# Fitting a Minibinder to the Tryptophan Synthase Alpha Chain

The surface we are looking at belongs to the alpha chain of tryptophan synthase. It is a patch of loops and helices where aromatic and other nonpolar side chains mix with charged ones. The binder was a helical miniprotein of 69 residues.

Here is the target: MTTRIDRRMAKLKTEGRPALVTYFMGGDPDYDTSLSIMKALPGAGSDIIELGMPFSDPMADGPAIQAAGLRALKGGQTLVKTLKMASEFRAGDNETPIVLMGYYNPIYIYGVDRFLKDALASGIDGLIVVDLPPEMDEELCIPALKAGINFIRLATPTTDDKRLPKVLQNTSGFVYYVSMTGITGSALADTGKVAAAVNRIKGHTDLPVCVGFGVKTAEQARVIGANADGVVVGTAIVNAVANVLGPKGEKTADPAEAVATLVSGLAQGVRSARLAAAE

And here is the starting design: SEEVRKQLEDDAESLEMLADILEGIYENVVETVREGDDDQAKFFAEKFGNVLFVYNKVLAKFNREAEEL

Co-folded model of the target and the binder:
């Protein structure tokens, strides 16, 4: 079964440009506001939406994402509401891929078979479940693949050549390469390391490789995009939301507009990354 | 059997990775408790529990494999 993720990555390969993958925390700062953020992402230039649920990102566990998760939890965000949010998004957009990012325990409590059925019905195309290793693929990964949902695996600088085939064995959609350090703002200095890491992973798979290196500017997006099949942006988007919230969480400006402005700039950077190479 | 030994080695590697993650979360619990941030401490404690759940499932798999030797 070909997912929206598979079709989007194939389309972008034909167009000769990398994807812009945008992460946001479902329910941050509240359900209705985060839904308006989600709806603004495709028009701003996002190619793939990563919909986070609270406790979704131990690998990029900086203060910004921690605070976003806490705001969402205080607002009552749950896995059920997160699937509802995807379903509401699908009422107006049946093309933009959605990746759900989270932890296994809430999915296990939901019931894996029930979760996969409801996730498909809600329009989820792929899963990133950060705490499930490939040794536990019978728990969720294999049932997800049988249901027609991509299972996207993280690789880090410490995932060596002996481990990498195991990590990639049941991976689908794309490989998410994440900086081990969780560093934001210095991705440009490590451009050669990014290219080397992507080339190493591509020695083991034909899957697209999307890179998360703390990108926050159009120039950073352009430079990283030149060396990867996609650029993943998370902390900058979460910060754009936080920067328009007051001390009590009151909105001082429109979070969806703030995010759309940021993402539009990043999209211009990504789209300029490979212009000459595409021809 | 050699297949079971390879499975044990793979599961041990996975347990080591999960233990590293748990240690990092525990350090965050300690830091936030020292700072008196009860909401953040609770957040990290729940995160620890989520990862510990998976750790225990892998450990159970490891133990079943060890009994097969």
């Amino acid at each position: 079964m070909t997912t929206r993720i598979d079709r989007r990555m194939a389309k972008l390969k034909t167009e000769g440009r990398p994807a812009l993958v945008t992460y946001f925390m479902g329910g941050d700062p509240d359900y209705d506001t985060s839904l308006s953020i989600m709806k603004a992402l495709p028009g701003a230039g996002s190619d793939i939406i990563e919909l986070g649920m609270p406790f979704s990102d131990p690998m990029a566990d900086g203060p910004a994402i921690q605070a976003a998760g806490l705001r969402a939890l205080k607002g009552g965000q749950t896995l059920v509401k997160t699937l509802k949010m995807a379903s509401e998004f699908r009422a107006g957009d049946n093309e933009t891929p959605i990746v759900l990012m989270g932890y296994y325990n809430p999915i296990y409590i939901y019931g894996v078979d029930r979760f996969l059925k409801d996730a498909l019905a809600s329009g989820i195309d792929g899963l990133i479940v950060v705490d499930l290793p490939p040794e536990m693929d019978e728990e969720l990964c294999i049932p997800a693949l049988k249901a027609g949902i991509n299972f996207i695996r993280l690789a880090t600088p410490t995932t060596d050549d002996k481990r990498l085939p195991k990590v990639l064995q049941n991976t689908s959609g794309f490989v998410y390469y994440v900086s081990m350090t969780g560093i934001t703002g210095s991705a440009l200095a490590d451009t050669g390391k990014v290219a080397a890491a992507v080339n190493r992973i591509k020695g083991h798979t034909d899957l697209p490789v999307c890179v998360g290196f703390g990108v926050k500017t159009a120039e950073q997006a352009r430079v990283i995009g030149a060396n990867a099949d996609g650029v993943v942006v998370g902390t900058a988007i979460v910060n754009a939301v936080a920067n328009v919230l007051g001390p009590k969480g009151e909105k001082t400006a429109d979070p969806a507009e703030a995010v759309a402005t940021l993402v539009s700039g990043l999209a211009q950077g990504v789209r300029s990354a490979r212009l000459a190479a595409a021809e | 059997s050699e297949e079971v030994r390879k499975q044990l080695e793979d599961d041990a590697e996975s347990l080591e990775m999960l233990a590293d993650i748990l240690e990092g979360i525990y350090e965050n619990v300690v830091e936030t408790v020292r700072e008196g941030d009860d909401d953040q401490a609770k957040f990290f404690a729940e995160k620890f529990g989520n990862v510990l759940f998976v750790y225990n499932k892998v450990l159970a798999k490891f133990n079943r494999e060890a009994e097969e030797l």

All structures and outcomes came from computation, and none was measured in an experiment. Each mutant was built from the running best and compared with it.

## S14F and F53Q

We begin with two changes, at Ser14 in the binder's first helix and Phe53 in its second. The starting design could not be placed reliably on the target, so neither residue had known partners. The mutant scored below the start and was dropped. Its placement was also uncertain, leaving no contacts to explain why.

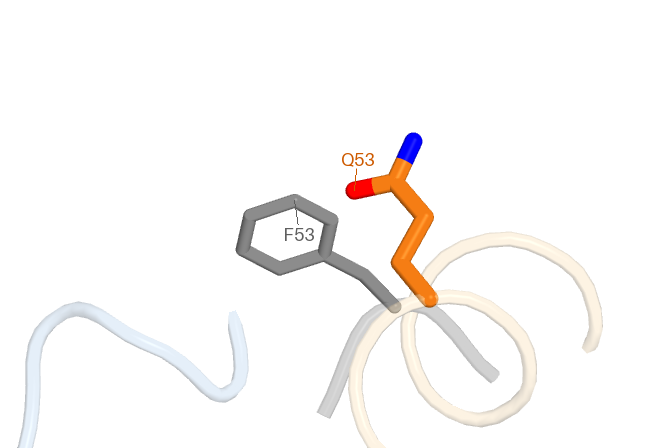
F53Q, with the old binder laid onto the new pose, the old side chain gray and the new one orange; target residues, blue in other close-ups, are too distant to appear. The close-ups each come from a single predicted structure, whose polar contacts are dashed; the text counts only contacts that most of the models share.

## N50P

Next, proline replaced the binder's Asn50, a second-helix residue with no assignable contacts. Predicted affinity decreased, and the start remained the running best. No dependable pose emerged, but proline lacks the backbone hydrogen that a helix uses for bonding and may have disturbed the fold.

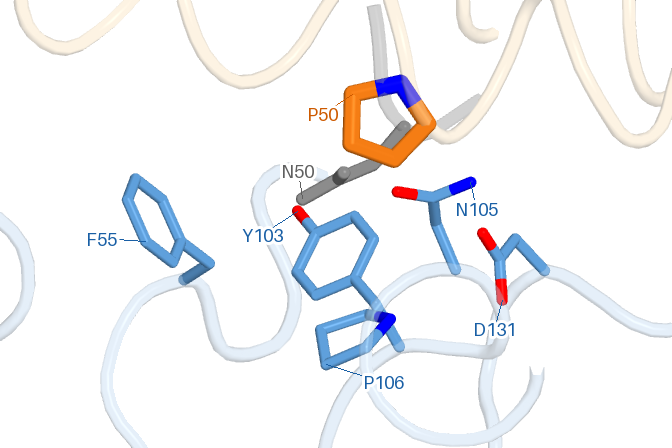
N50P with the target's Phe55, Tyr103, Asn105, Pro106 and Asp131.

## V58P

Farther along that helix, Val58, whose partners were equally unknown, became proline. The result was a predicted loss, and valine stayed. The binder still had no settled position, so a distorted helix was only a plausible explanation.

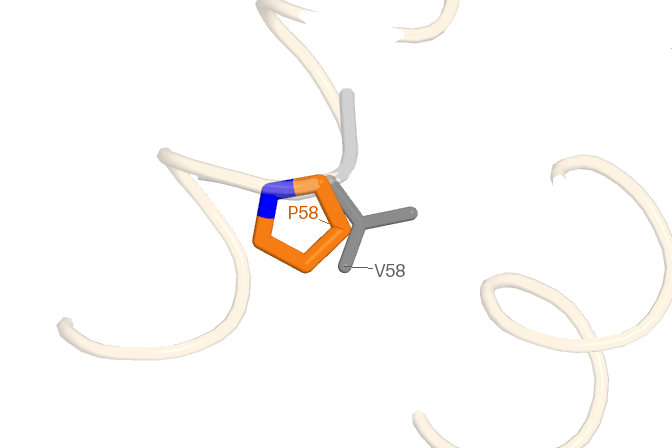
V58P, with the old binder laid onto the new pose and no target residue near enough to draw.

## S14V and V54H

This mutant put valine at the binder's Ser14 and histidine at Val54 in the second helix, again with no earlier contacts to go on. It scored below the start and was set aside. Its pose was unresolved, and neither change could be blamed individually.

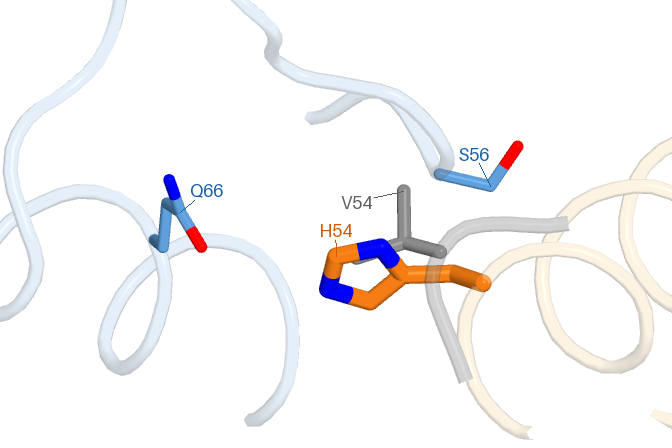
V54H near the target's Ser56 and Gln66, with the old binder laid onto the new pose.

## M17H

Met17, in the first helix of the still unplaced binder, became histidine. Predicted affinity increased greatly, and this mutant became the running best. The binder now had a well-defined pose, yet His17 made no consistent contact with the target. Its contacts therefore did not explain the gain.

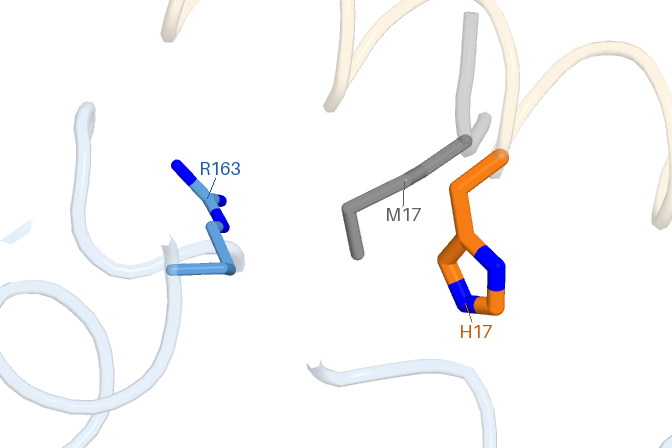
M17H with the target's Arg163.

## N50S

Serine then replaced the binder's Asn50, which lay against the target's Tyr103 and Asn105 and hydrogen-bonded to the latter. A large predicted loss followed, so asparagine was kept. The mutant could no longer be placed reliably. Serine is also polar, but it was probably too short to supply the same bond and packing.

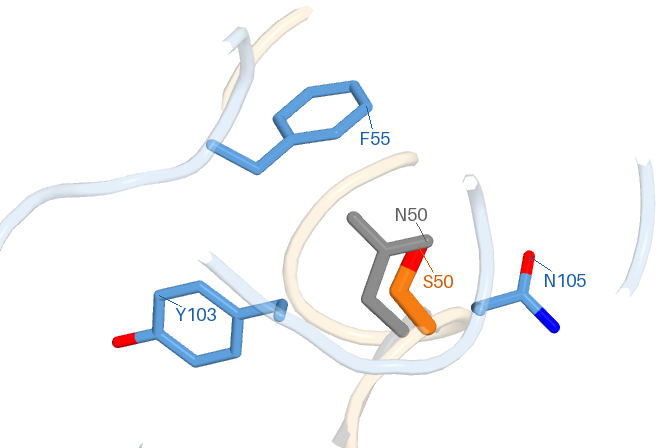
N50S with the target's Phe55, Tyr103 and Asn105.

## E46S

One turn earlier, the binder's Glu46 rested against the target's Phe55 and was changed to serine. This mutant scored below the running best and was dropped. Ser46 still touched Phe55, and the binder's His17 now reached the target's Met59. Perhaps the carbon stem of glutamate had covered the aromatic ring better than serine could.

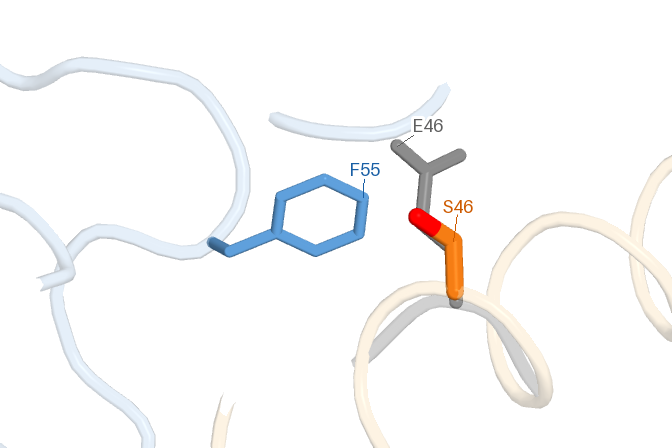
E46S beside the target's Phe55.

## F53V

Valine took the place of the binder's Phe53, which nestled against the target's Tyr104, Asn105 and Tyr108. Predicted affinity decreased sharply, and phenylalanine stayed. The pose became uncertain. A broad ring suits a pair of tyrosines, and the small, branched valine likely left much of their surface uncovered.

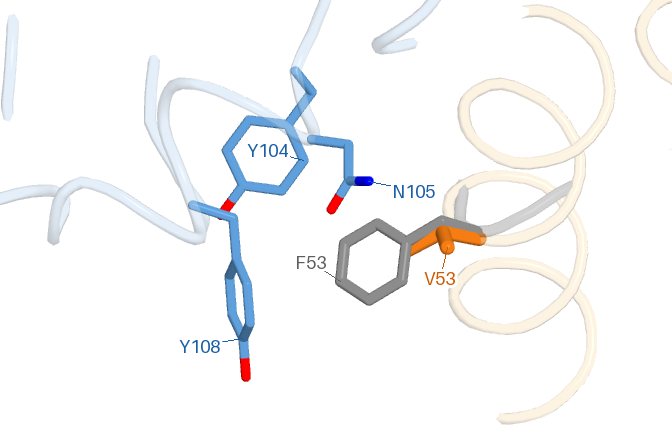
F53V laid onto the earlier design's pose, with the target's Tyr104, Asn105 and Tyr108.

## D10G and K57F

Here the binder's Asp10 became glycine and its Lys57 became phenylalanine. Asp10, in the first helix, had touched the like-charged Glu135 of the target. Lys57, in the second, had lain along the target's Tyr104 and Tyr108 and formed a salt bridge with Glu139.

The pair scored far below the running best and was discarded. No reliable pose remained. Losing the salt bridge, loosening a helix with glycine, or both may have outweighed any relief from charge repulsion.

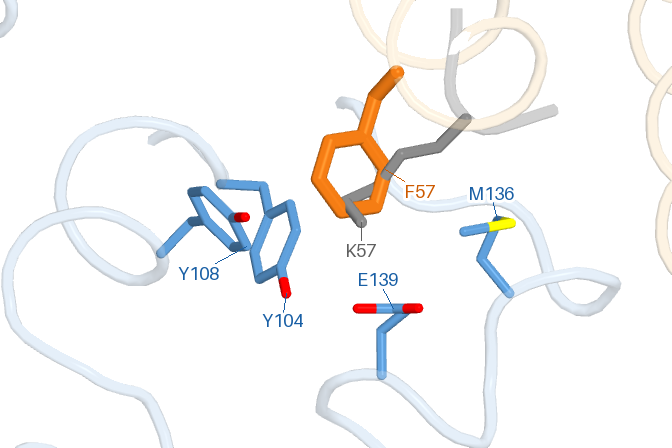
K57F with the target's Tyr104, Tyr108, Met136 and Glu139.

## Q40W

Near the beginning of the binder's second helix, Gln40 only grazed the target's Leu70. Changing it to tryptophan brought a large predicted gain and a new running best. Trp40 pressed against the target's Gln66, Ala67 and Leu70, while the binder's Lys47 gained a hydrogen bond to Gln66. The large indole ring probably buried a stretch of target helix that glutamine had left exposed.

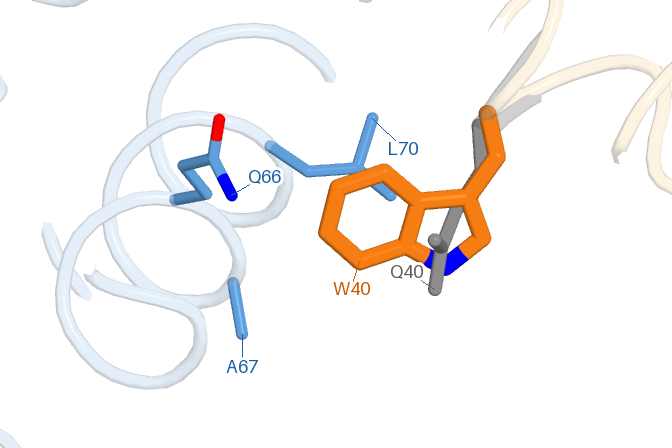
Q40W with the target's Gln66, Ala67 and Leu70.

## V58E

Glutamate replaced the binder's Val58, which by now sat against the target's Pro133 and Met136. The mutant scored far below the running best and was not kept. It lost its defined placement, plausibly because a negative charge had landed on a nonpolar spot with several target glutamates nearby.

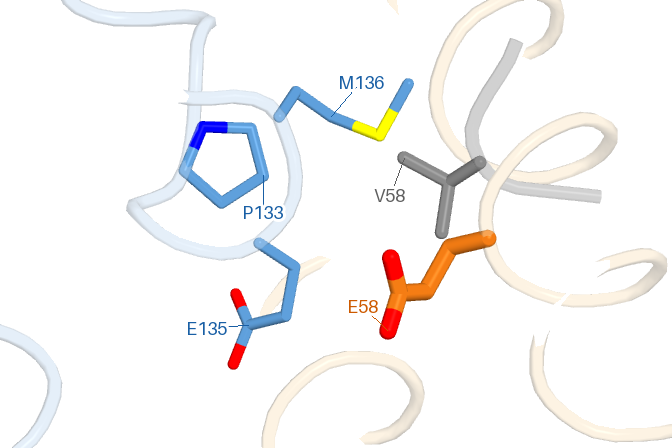
V58E with the target's Pro133, Glu135 and Met136.

## S14G

Back in the first helix, the binder's Ser14 became glycine. The serine had touched the target's Pro133 and hydrogen-bonded to Glu135 and Arg163. Predicted affinity decreased, leaving the running best as it was.

Gly14 held no lasting contact, and the binder's Asp10 and Phe43 lost touch with the target's Glu135 and Gly69, respectively. Removing the side chain likely cost both packing and helix stability.

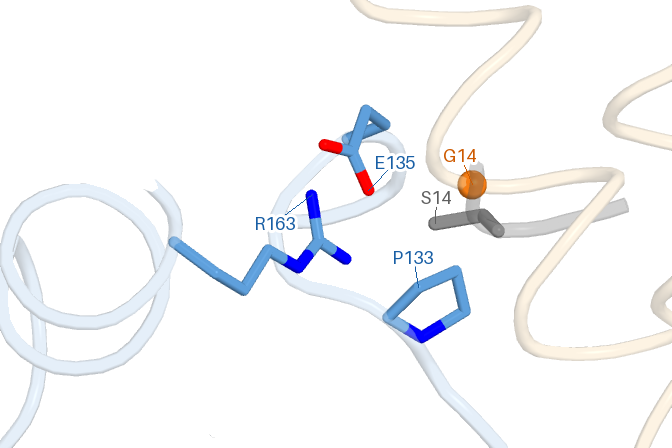
S14G with the target's Pro133, Glu135 and Arg163.

## S14V and E46L

That same Ser14, with its packing and hydrogen bonds, now became valine, while the binder's Glu46, on the target's Phe55, became leucine. The mutant scored above the running best, and both changes were carried forward.

Val14 lay against the target's Pro133 and Glu135, and Leu46 against Phe55. The binder's Asp11 and Val54 eased away from the target's Glu135 and Leu132, respectively. Nonpolar packing may have more than repaid the lost hydrogen bonds, though neither change was tested alone.

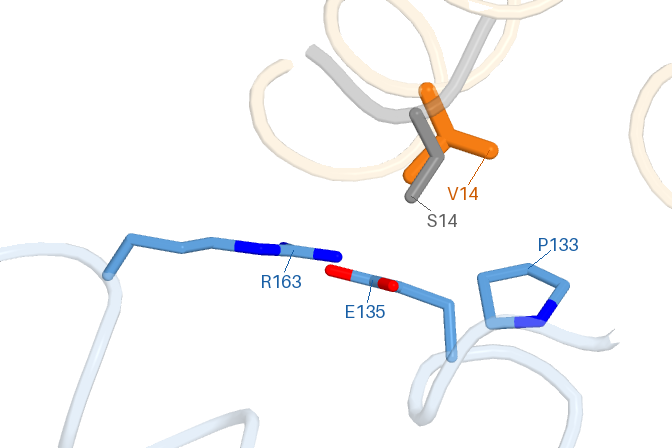
S14V with the target's Pro133, Glu135 and Arg163.

## I21P and F43Y

Proline replaced Ile21 in the binder's first helix, and tyrosine replaced Phe43 in its second. Ile21 had touched the target's Met59, and Phe43 the target's Phe55, Gln66, Leu70 and Leu73. Predicted affinity was essentially unchanged, and neither change was adopted.

Pro21 still met Met59. Tyr43 kept the ring's partners, added the target's Gly69 and hydrogen-bonded to its Asp57. A benefit from tyrosine may have offset a cost from proline, or both may have mattered little.

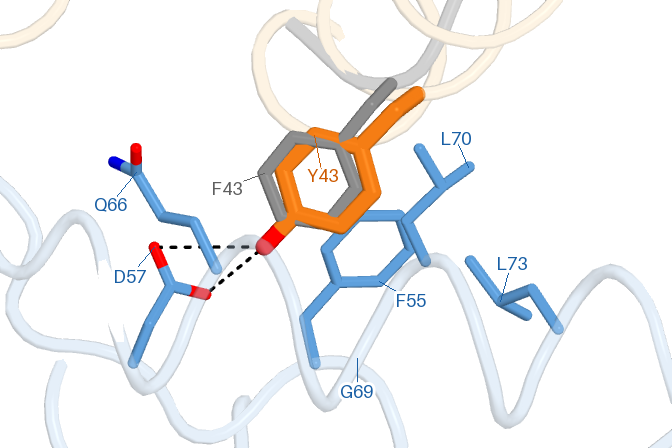
F43Y with the target's Phe55, Asp57, Gln66, Gly69, Leu70 and Leu73.

## D11L and A45M

Asp11 in the binder's first helix, just brushing the target's Glu135, became leucine. Ala45 in the second, with no regular target partner, became methionine. Together they gave a predicted gain, and the mutant became the running best.

Leu11 settled against Glu135, and the binder's Lys61 gained a hydrogen bond to that residue's backbone. Met45 found no consistent partner. Removing a negative charge beside a glutamate could explain the gain, but an indirect contribution from methionine could not be excluded.

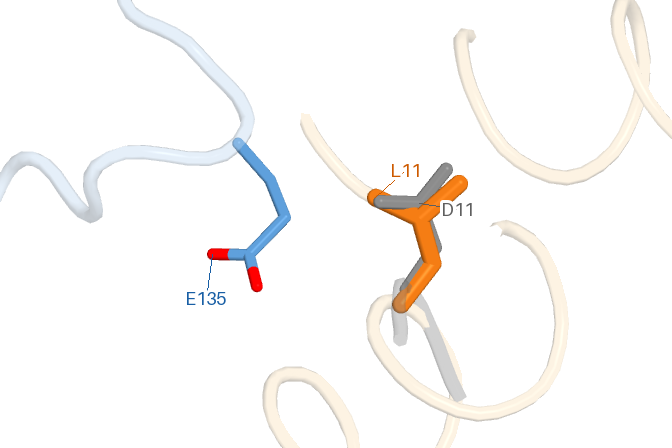
D11L beside the target's Glu135.

## The design with D11L, S14V, M17H, Q40W, A45M and E46L

The overall best design carried these six changes. It scored far above the start, and its interface was predicted with confidence.

Here is its sequence: SEEVRKQLEDLAEVLEHLADILEGIYENVVETVREGDDDWAKFFMLKFGNVLFVYNKVLAKFNREAEEL

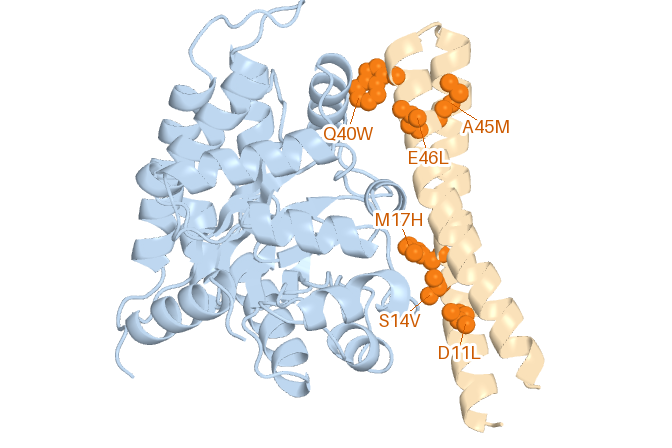
The whole final complex, with the target pale blue, the binder pale orange and the side chains that differ from the start as orange spheres.

## What this target wants from a binder

The binder's second helix carried most of the modelled interface. The predictions favored large aromatic side chains there: Trp40 on the target's Gln66, Ala67 and Leu70, and Phe53 against the target's Tyr104 and Tyr108. The binder's Phe43 and Leu46 covered the target's Phe55, although neither was tested by an isolated change. Position 50 was best served by asparagine, bonded to the target's Asn105, and position 58 by nonpolar valine, beside the target's Met136.

Around the target's acidic stretch, the favored design placed Leu11 and Val14 by the target's Glu135 and Pro133, while its Lys57 and Lys61 formed salt bridges with the target's Glu139 and Glu138. The evidence for positions 11, 14 and 57 came mostly from paired changes, and Lys61 was never varied. Histidine at position 17 was strongly favored, for reasons its contacts did not reveal.

Finally, the predictions argued against shrinking the binder's side chains at positions 14, 46, 50 and 53, against a negative charge at 58, and against proline at 50 or 58.